The target is a thermonuclease family protein from Nocardia, possibly a single domain of it.

Target sequence: MSRVIDGDTVAILRDSSEVKIRMLGLDTPETEDPRTPVQCFGAEAAHHATALLAHKRVLVRPDPSQDRTDRYGRLLAYVWVDGALFNLDQIAQGFGYEYTYSPSHPYRYQREFHAAARYARAHDLGLWSPATCNGVTD

Starting nanobody, numbered sequentially along the chain: QVQLVESGGGLVRPGGSLRLSCAASGSISSDLSMGWYRQAPGKQRELVARILPTGNTKYADSVKGRFTISRDNAKNAVYLQMNSLKPEDTAVYYCNARRGVKRSDSYWGQGTQVTVSS

Predicted starting complex, target first:
């Protein structure tokens, strides 16, 4: 894993080239846009991704039911680290929201991601806590 | 493509009330985050209130206790009940809808004028 760009976006080295990965099913608060204010919990989501992914070998798996890349050229994929699905972990711990790009074309783990989002909200984890964002990152 | 239509703005005396409405139309899902922003002349646009599909809300400190945001998820509509209006509330009020959390994924209405004046 080359670097963490923000809580839902990383870069890896593949054959000596850097490839940007946009994690499927996950949307974390913004932290990297200098033109807009940092959203609540954006830094926390990026730090969590760094703590779990930095200097580790990750498995990157596209979803055949979804586009391979987004309009910015980033690879749309699931990221696995230490046997765990990191996209799911970010949601379950309250570092981001579940994100469905196309409701008519659900992604492979959508049911699990919805359950993780309900879990994080029900337990006031991360951004869902009244002490942090109360679920609203603006 | 999402289109937002605001209504309910107008002129009201201090202490009065208004109810703003915003309906989203076009190809939309019930998972939009919706809210109200306002911009007074010479000032930056500011968040007034936001509501998630889950019902979670956030209010600007200046309107807490006076304004109430609500939504109808079936219609993807959002409402702002504005009570105890003050001259400082005079502004153009904009409806906002956002898919996901990033501000770049926002849709904006054209705005409705609210004027609080004697």
């Amino acid at each position: 894993m080359s670097r963490v760009i923000d809580g839902d976006t990383v870069a890896i080295l593949r054959d000596s080239s850097e490839v940007k990965i946009r994690m499927l099913g996950l949307d974390t608060p913004e932290t990297e846009d200098p033109r807009t204010p940092v959203q609540c919990f954006g830094a926390e989501a990026a730090h969590h991704a760094t703590a779990l992914l930095a200097h580790k070998r990750v498995l990157v798996r596209p979803d055949p039911s979804q586009d391979r890349t987004d309009r910015y050229g980033r690879l749309l994929a699931y990221v696995w680290v230490d046997g765990a699905l990191f996209n799911l972990d970010q949601i379950a711990q309250g570092f981001g929201y579940e994100y469905t790009y196309s409701p008519s074309h659900p992604y492979r783990y959508q049911r699990e991601f919805h359950a993780a989002a309900r879990y994080a909200r029900a337990h006031d984890l991360g951004l869902w806590s009244p002490a942090t964002c109360n679920g609203v990152t603006d | 493509q999402v289109q937002l239509v605001e209504s309910g703005g107008g002129l009201v005396r201090p202490g009065g009330s208004l109810r703003l409405s915003c309906a989203a139309s076009g190809s939309i899902s019930s998972d939009l985050s919706m809210g109200w922003y306002r911009q007074a002349p010479g000032k930056q646009r500011e968040l007034v209130a936001r509501i998630l599909p889950t019902g979670n809300t956030k209010y600007a400190d200046s309107v807490k206790g006076r304004f109430t945001i609500s939504r109808d998820n079936a219609k993807n509509a959002v409402y702002l009940q504005m009570n105890s209006l003050k001259p400082e509330d005079t502004a153009v009020y904009y409806c906002n809808a956002r898919r996901g959390v990033k501000r770049s994924d926002s849709y904006w209405g054209q705005g409705t004028q609210v004027t609080v004046s004697s």

Structures and changes in binding are all computed predictions, with no measurement to confirm them.

What happens when the nanobody takes N56A/T57N, two neighboring changes in CDR2?

Result: The mutant is expected to be a weaker binder. Neither it nor the starting design, its parent, settles into a reliable pose, so contacts cannot explain the difference.

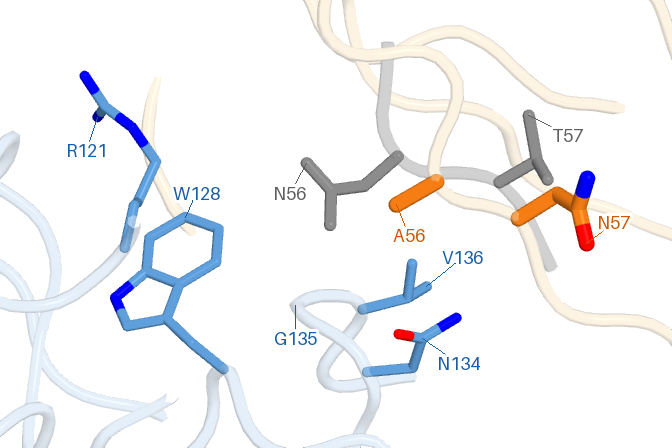
N56A/T57N is shown with target Arg121, Trp128 and Val136, with old side chains gray, new ones orange and target residues blue. Dashes in these pictures mark polar contacts in a single prediction; only those that persist from model to model count as bonds in the text.

How does D31G/K58A/V101E fare, with one change in each CDR?

Result: The modelled interaction gets weaker. Two charges go and a new acid appears, but both poses are uncertain and no single change can be blamed.

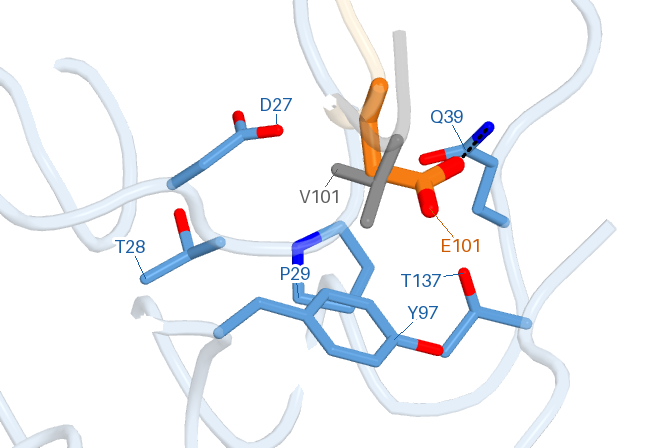
V101E is shown with target Asp27, Gln39 and Tyr97.

What does a large aromatic in CDR2, N56W, do?

Result: It is predicted to diminish binding. Tryptophan offers more surface than asparagine, yet the nanobody still has no dependable placement from which to read a cause.

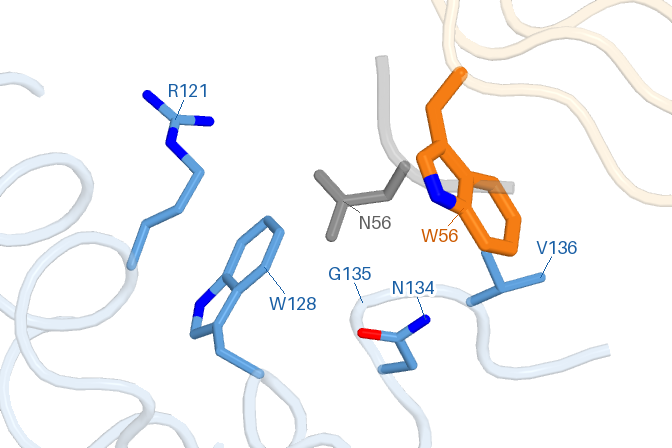
N56W is shown with target Arg121, Trp128 and Asn134.

What about K58Q/R98Y, removing positive charges from CDR2 and CDR3?

Result: This pair is predicted to weaken binding. The pose is still unresolved, leaving the reason open, and the starting design remains the parent.

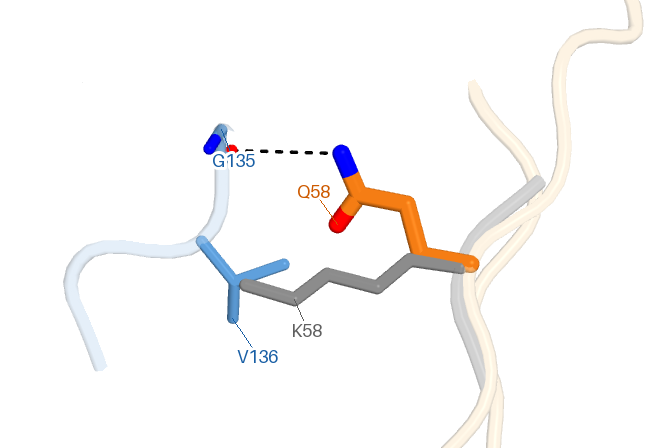
K58Q is shown with target Gly135 and Val136, the old binder laid onto the new pose.

What follows from R50P/S104Y, a proline in CDR2 and a tyrosine in CDR3?

Result: The mutant is expected to be a much stronger binder and becomes the parent. A well-defined pose appears for the first time. Binder Pro50 grazes target Val136 and Asp138, while binder Tyr104 lightly brushes several target loop residues, including Asp33, Tyr72 and Arg74. Such faint contacts hardly explain so large a gain; the changes may instead let the rest of the nanobody seat itself.

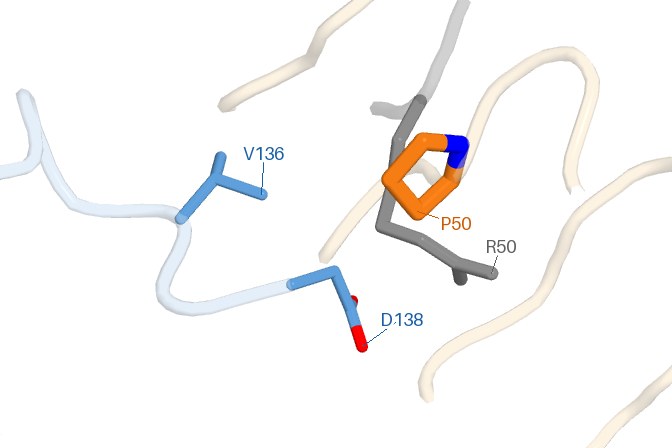
R50P is shown with target Val136 and Asp138.

How does CDR3 respond to V101P/K102N?

Result: The modelled interaction gets far weaker, and the pose becomes uncertain. In the parent, the backbone of Val101 hydrogen-bonds to target Asp27 and Gln39, and Lys102 forms salt bridges with target Asp8 and Asp27. Proline has no backbone NH to donate and asparagine has no charge, so either could undo this anchor.

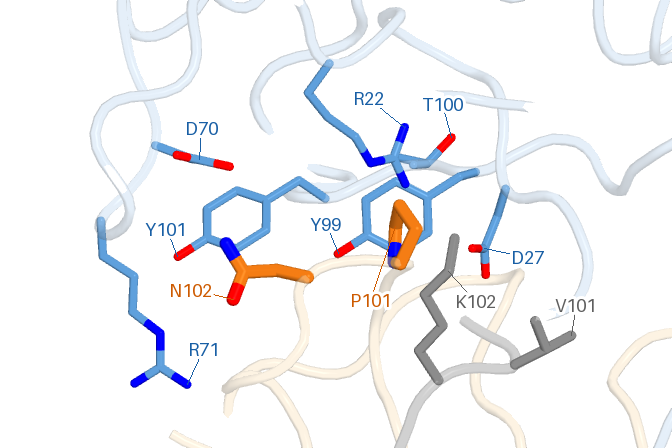
V101P/K102N, laid onto the parent's pose, is shown with target Arg22, Asp27 and Tyr99.

What if CDR2 trades an aliphatic side chain for an aromatic one, L52F?

Result: This change is predicted to weaken binding sharply. Binder Leu52 rests against target Tyr97 and Val136, whereas the mutant finds no reliable pose. Both side chains are hydrophobic, so the rigid ring is probably too large or the wrong shape.

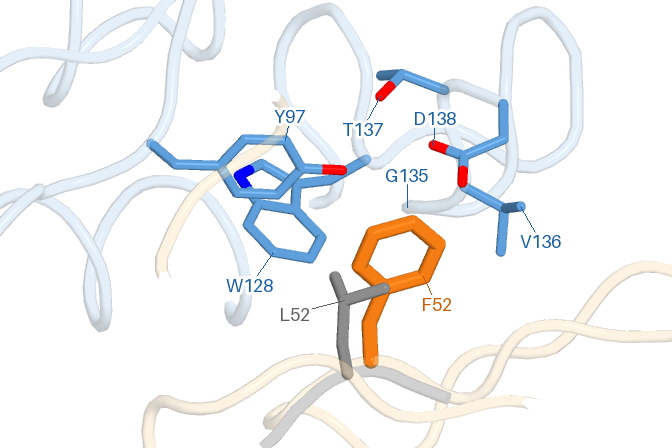
L52F is shown with target Tyr97, Trp128 and Val136.

Where do two arginines, P50R/K102R, take the design?

Result: A much weaker binder is expected. The defined pose disappears, and with it Pro50's light contacts and Lys102's salt bridges to the target. Arginine preserves the charge at binder position 102, but its effect cannot be separated from the reversal at 50.

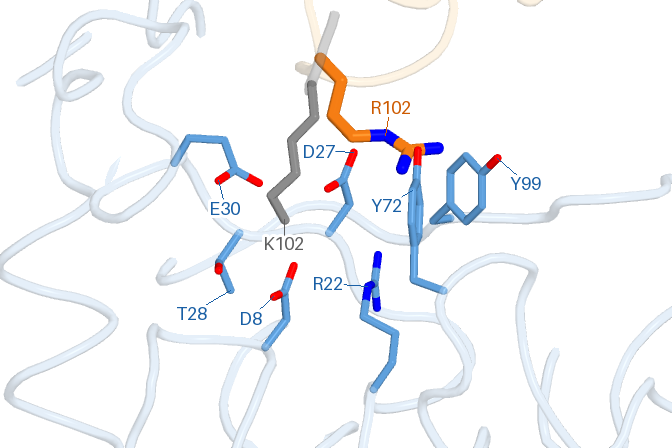
K102R is shown with target Asp8, Arg22, Asp27 and Glu30.

And P50A/T57F/R99M, spread over CDR2 and CDR3?

Result: Together they are predicted to diminish binding greatly. In the parent, Pro50 and Thr57 skim target Val136, and Arg99 lies against target Tyr99. The mutant has no trustworthy pose, and any of the three changes could be responsible.

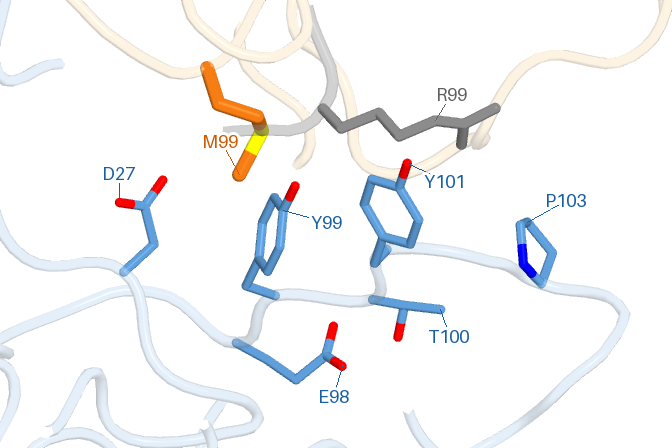
R99M, laid onto the parent's pose, is shown with target Tyr99, Thr100 and Tyr101.

What comes of two conservative changes, L52V in CDR2 and R99K in CDR3?

Result: The modelled interaction gets weaker, though the pose survives. Binder Val52 only grazes target Gly135 and Val136, losing leucine's packing against Tyr97. Binder Lys99 makes no lasting contact where arginine met target Tyr99. Both replacements seem to fill their sites less well, although their shares of the loss are unknown.

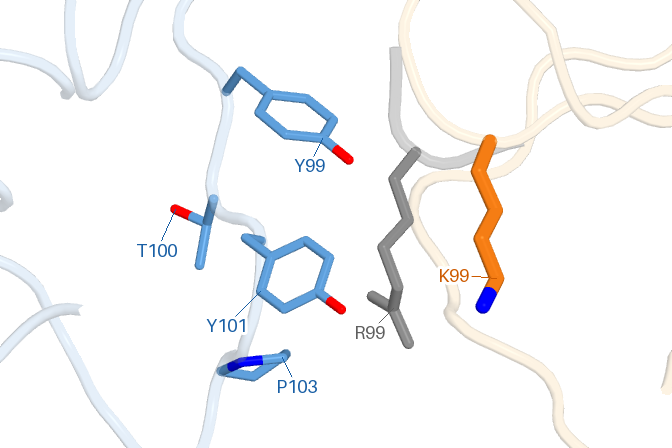
R99K is shown with target Tyr99, Thr100 and Tyr101.

What is the effect of G100M/V101H in the middle of CDR3?

Result: The pair is predicted to weaken binding severely, leaving no clear pose. Binder Gly100 lies close to target Asp27 and Tyr99, and binder Val101 nestles against target Gln39 and Tyr97. Larger side chains may crowd this stretch, or the loop may need glycine's flexibility.

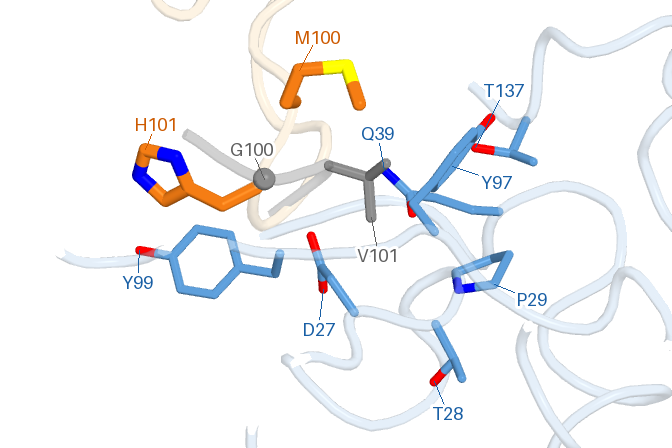
G100M/V101H is shown with target Asp27, Gln39, Tyr97 and Tyr99.

What does P50R do by itself?

Result: The modelled interaction gets much weaker. The pose dissolves even with binder Tyr104 present, so proline matters in its own right, and this reversal could account for P50R/K102R as well. A long arginine may not fit beside target Val136 and Asp138, or proline may help shape the binder locally.

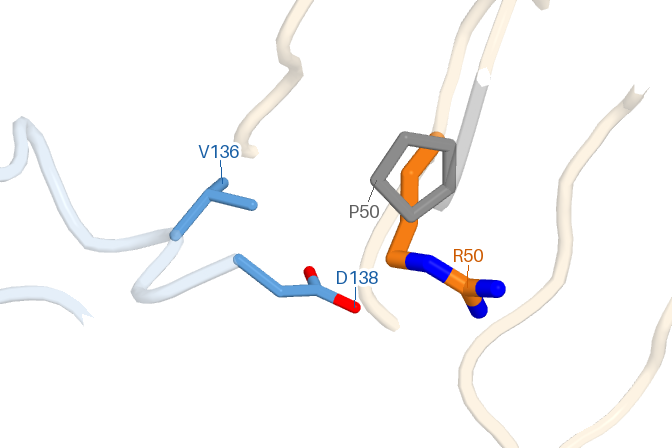
P50R is shown with target Val136 and Asp138.

How about T54V, exchanging a hydroxyl for a methyl in CDR2?

Result: Predicted binding is essentially unchanged, and the parent stays. Binder Val54 keeps threonine's packing against target Arg121 and adds Trp128, while binder Asn56 loses contact with target Gly135. These shifts may simply cancel.

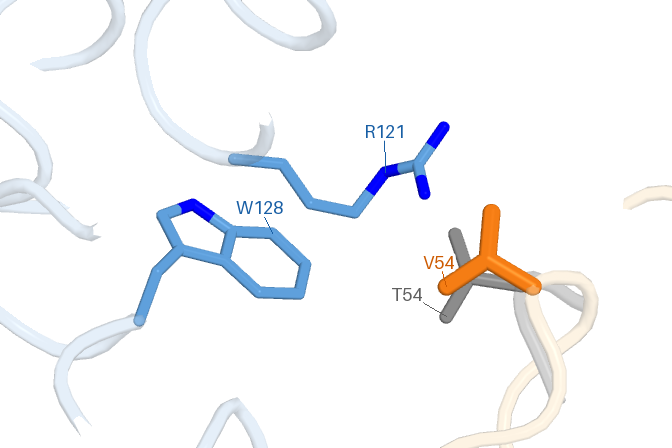
T54V is shown with target Arg121 and Trp128.

What happens with D31H/T54V/V101T, one change per CDR?

Result: The combination is predicted to boost binding and becomes the parent. Binder Thr101 keeps valine's backbone hydrogen bonds and adds bonds to target Asp27 and the Thr28 backbone, plausibly because it offers a hydroxyl at similar size. Binder His31 leans on target Pro103, where aspartate only brushed Thr100. The binder's Val54 backbone and Asn56 now hydrogen-bond to target Arg121, and its Lys102 gains a salt bridge to target Glu30. T54V alone was neutral, which points toward the other two changes or the combination.

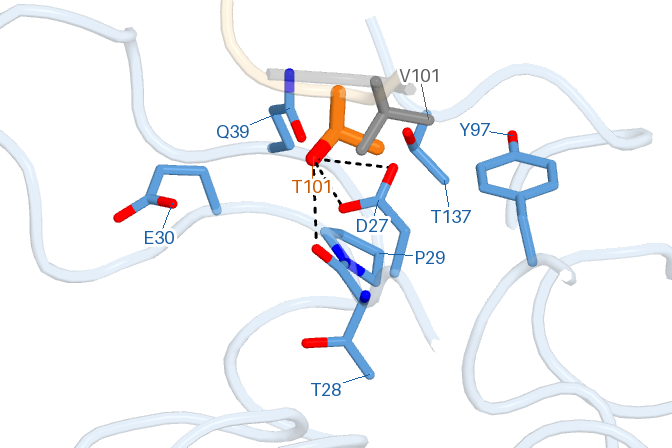
V101T is shown with target Asp27, Thr28, Pro29 and Tyr97.

What does H31L do in CDR1?

Result: It is predicted to strengthen binding and is kept. Histidine lay against target Pro103, yet leucine makes no persistent target contact, so the benefit is probably indirect. Binder Leu32 now meets target Tyr97, binder Arg99 hydrogen-bonds to the target's Thr100 backbone, and binder Thr101 packs against target Thr28. Meanwhile, the hydrogen bonds to target Arg121 and Val54's contact with target Trp128 are lost.

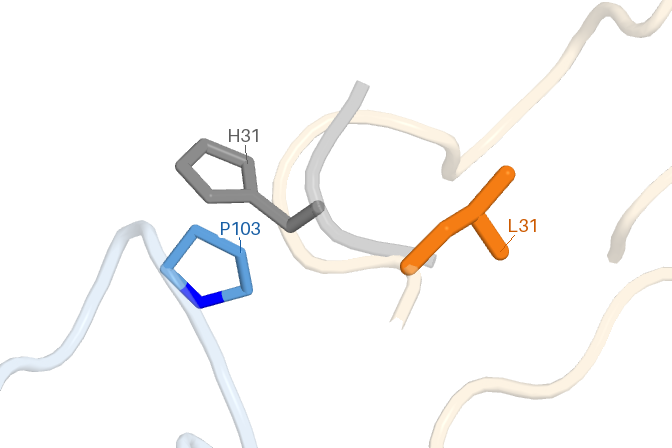
H31L is shown with target Pro103.

The best design overall carries D31L/R50P/T54V/V101T/S104Y and is expected to bind far more strongly than the start: QVQLVESGGGLVRPGGSLRLSCAASGSISSLLSMGWYRQAPGKQRELVAPILPVGNTKYADSVKGRFTISRDNAKNAVYLQMNSLKPEDTAVYYCNARRGTKRYDSYWGQGTQVTVSS

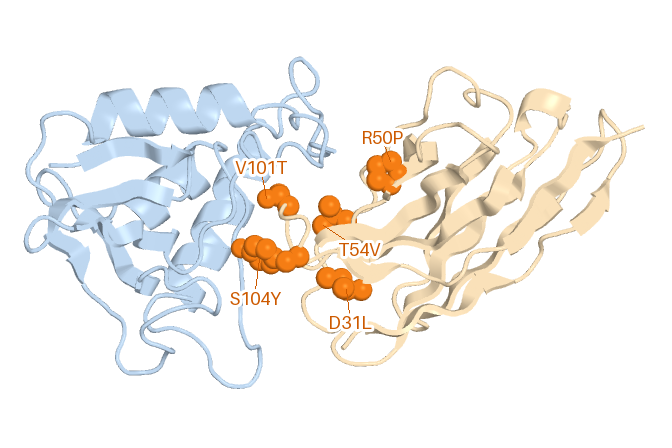
The final complex shows the target in pale blue, the binder in pale orange and the changed side chains as orange spheres.

What, then, does this target want? The predictions favor a CDR3 anchored among its acidic loop residues: a small, hydrogen-bonding Thr101 at target Asp27 and Thr28, and a positive Lys102 bridging target Asp8, Asp27 and Glu30, despite nearby Arg22. Binder Arg99 bonds to the target backbone, and binder Tyr104 meets target Tyr72 and Arg74.

Toward the target's C-terminus, they favor binder Pro50 against Val136 and Asp138, a medium-sized Leu52 against Trp128, and Arg98 paired with Asp138. In CDR1, Leu32 covers target Tyr97, and leucine is preferred to histidine at 31, while binder position 54 accepts threonine or valine.

The clearest things to avoid in the binder are arginine at 50 and phenylalanine at 52. Shortening 52 or 99, adding bulk at 100 or 101, proline at 101 and a neutral 102 also look unfavorable, though each was tried only alongside other changes.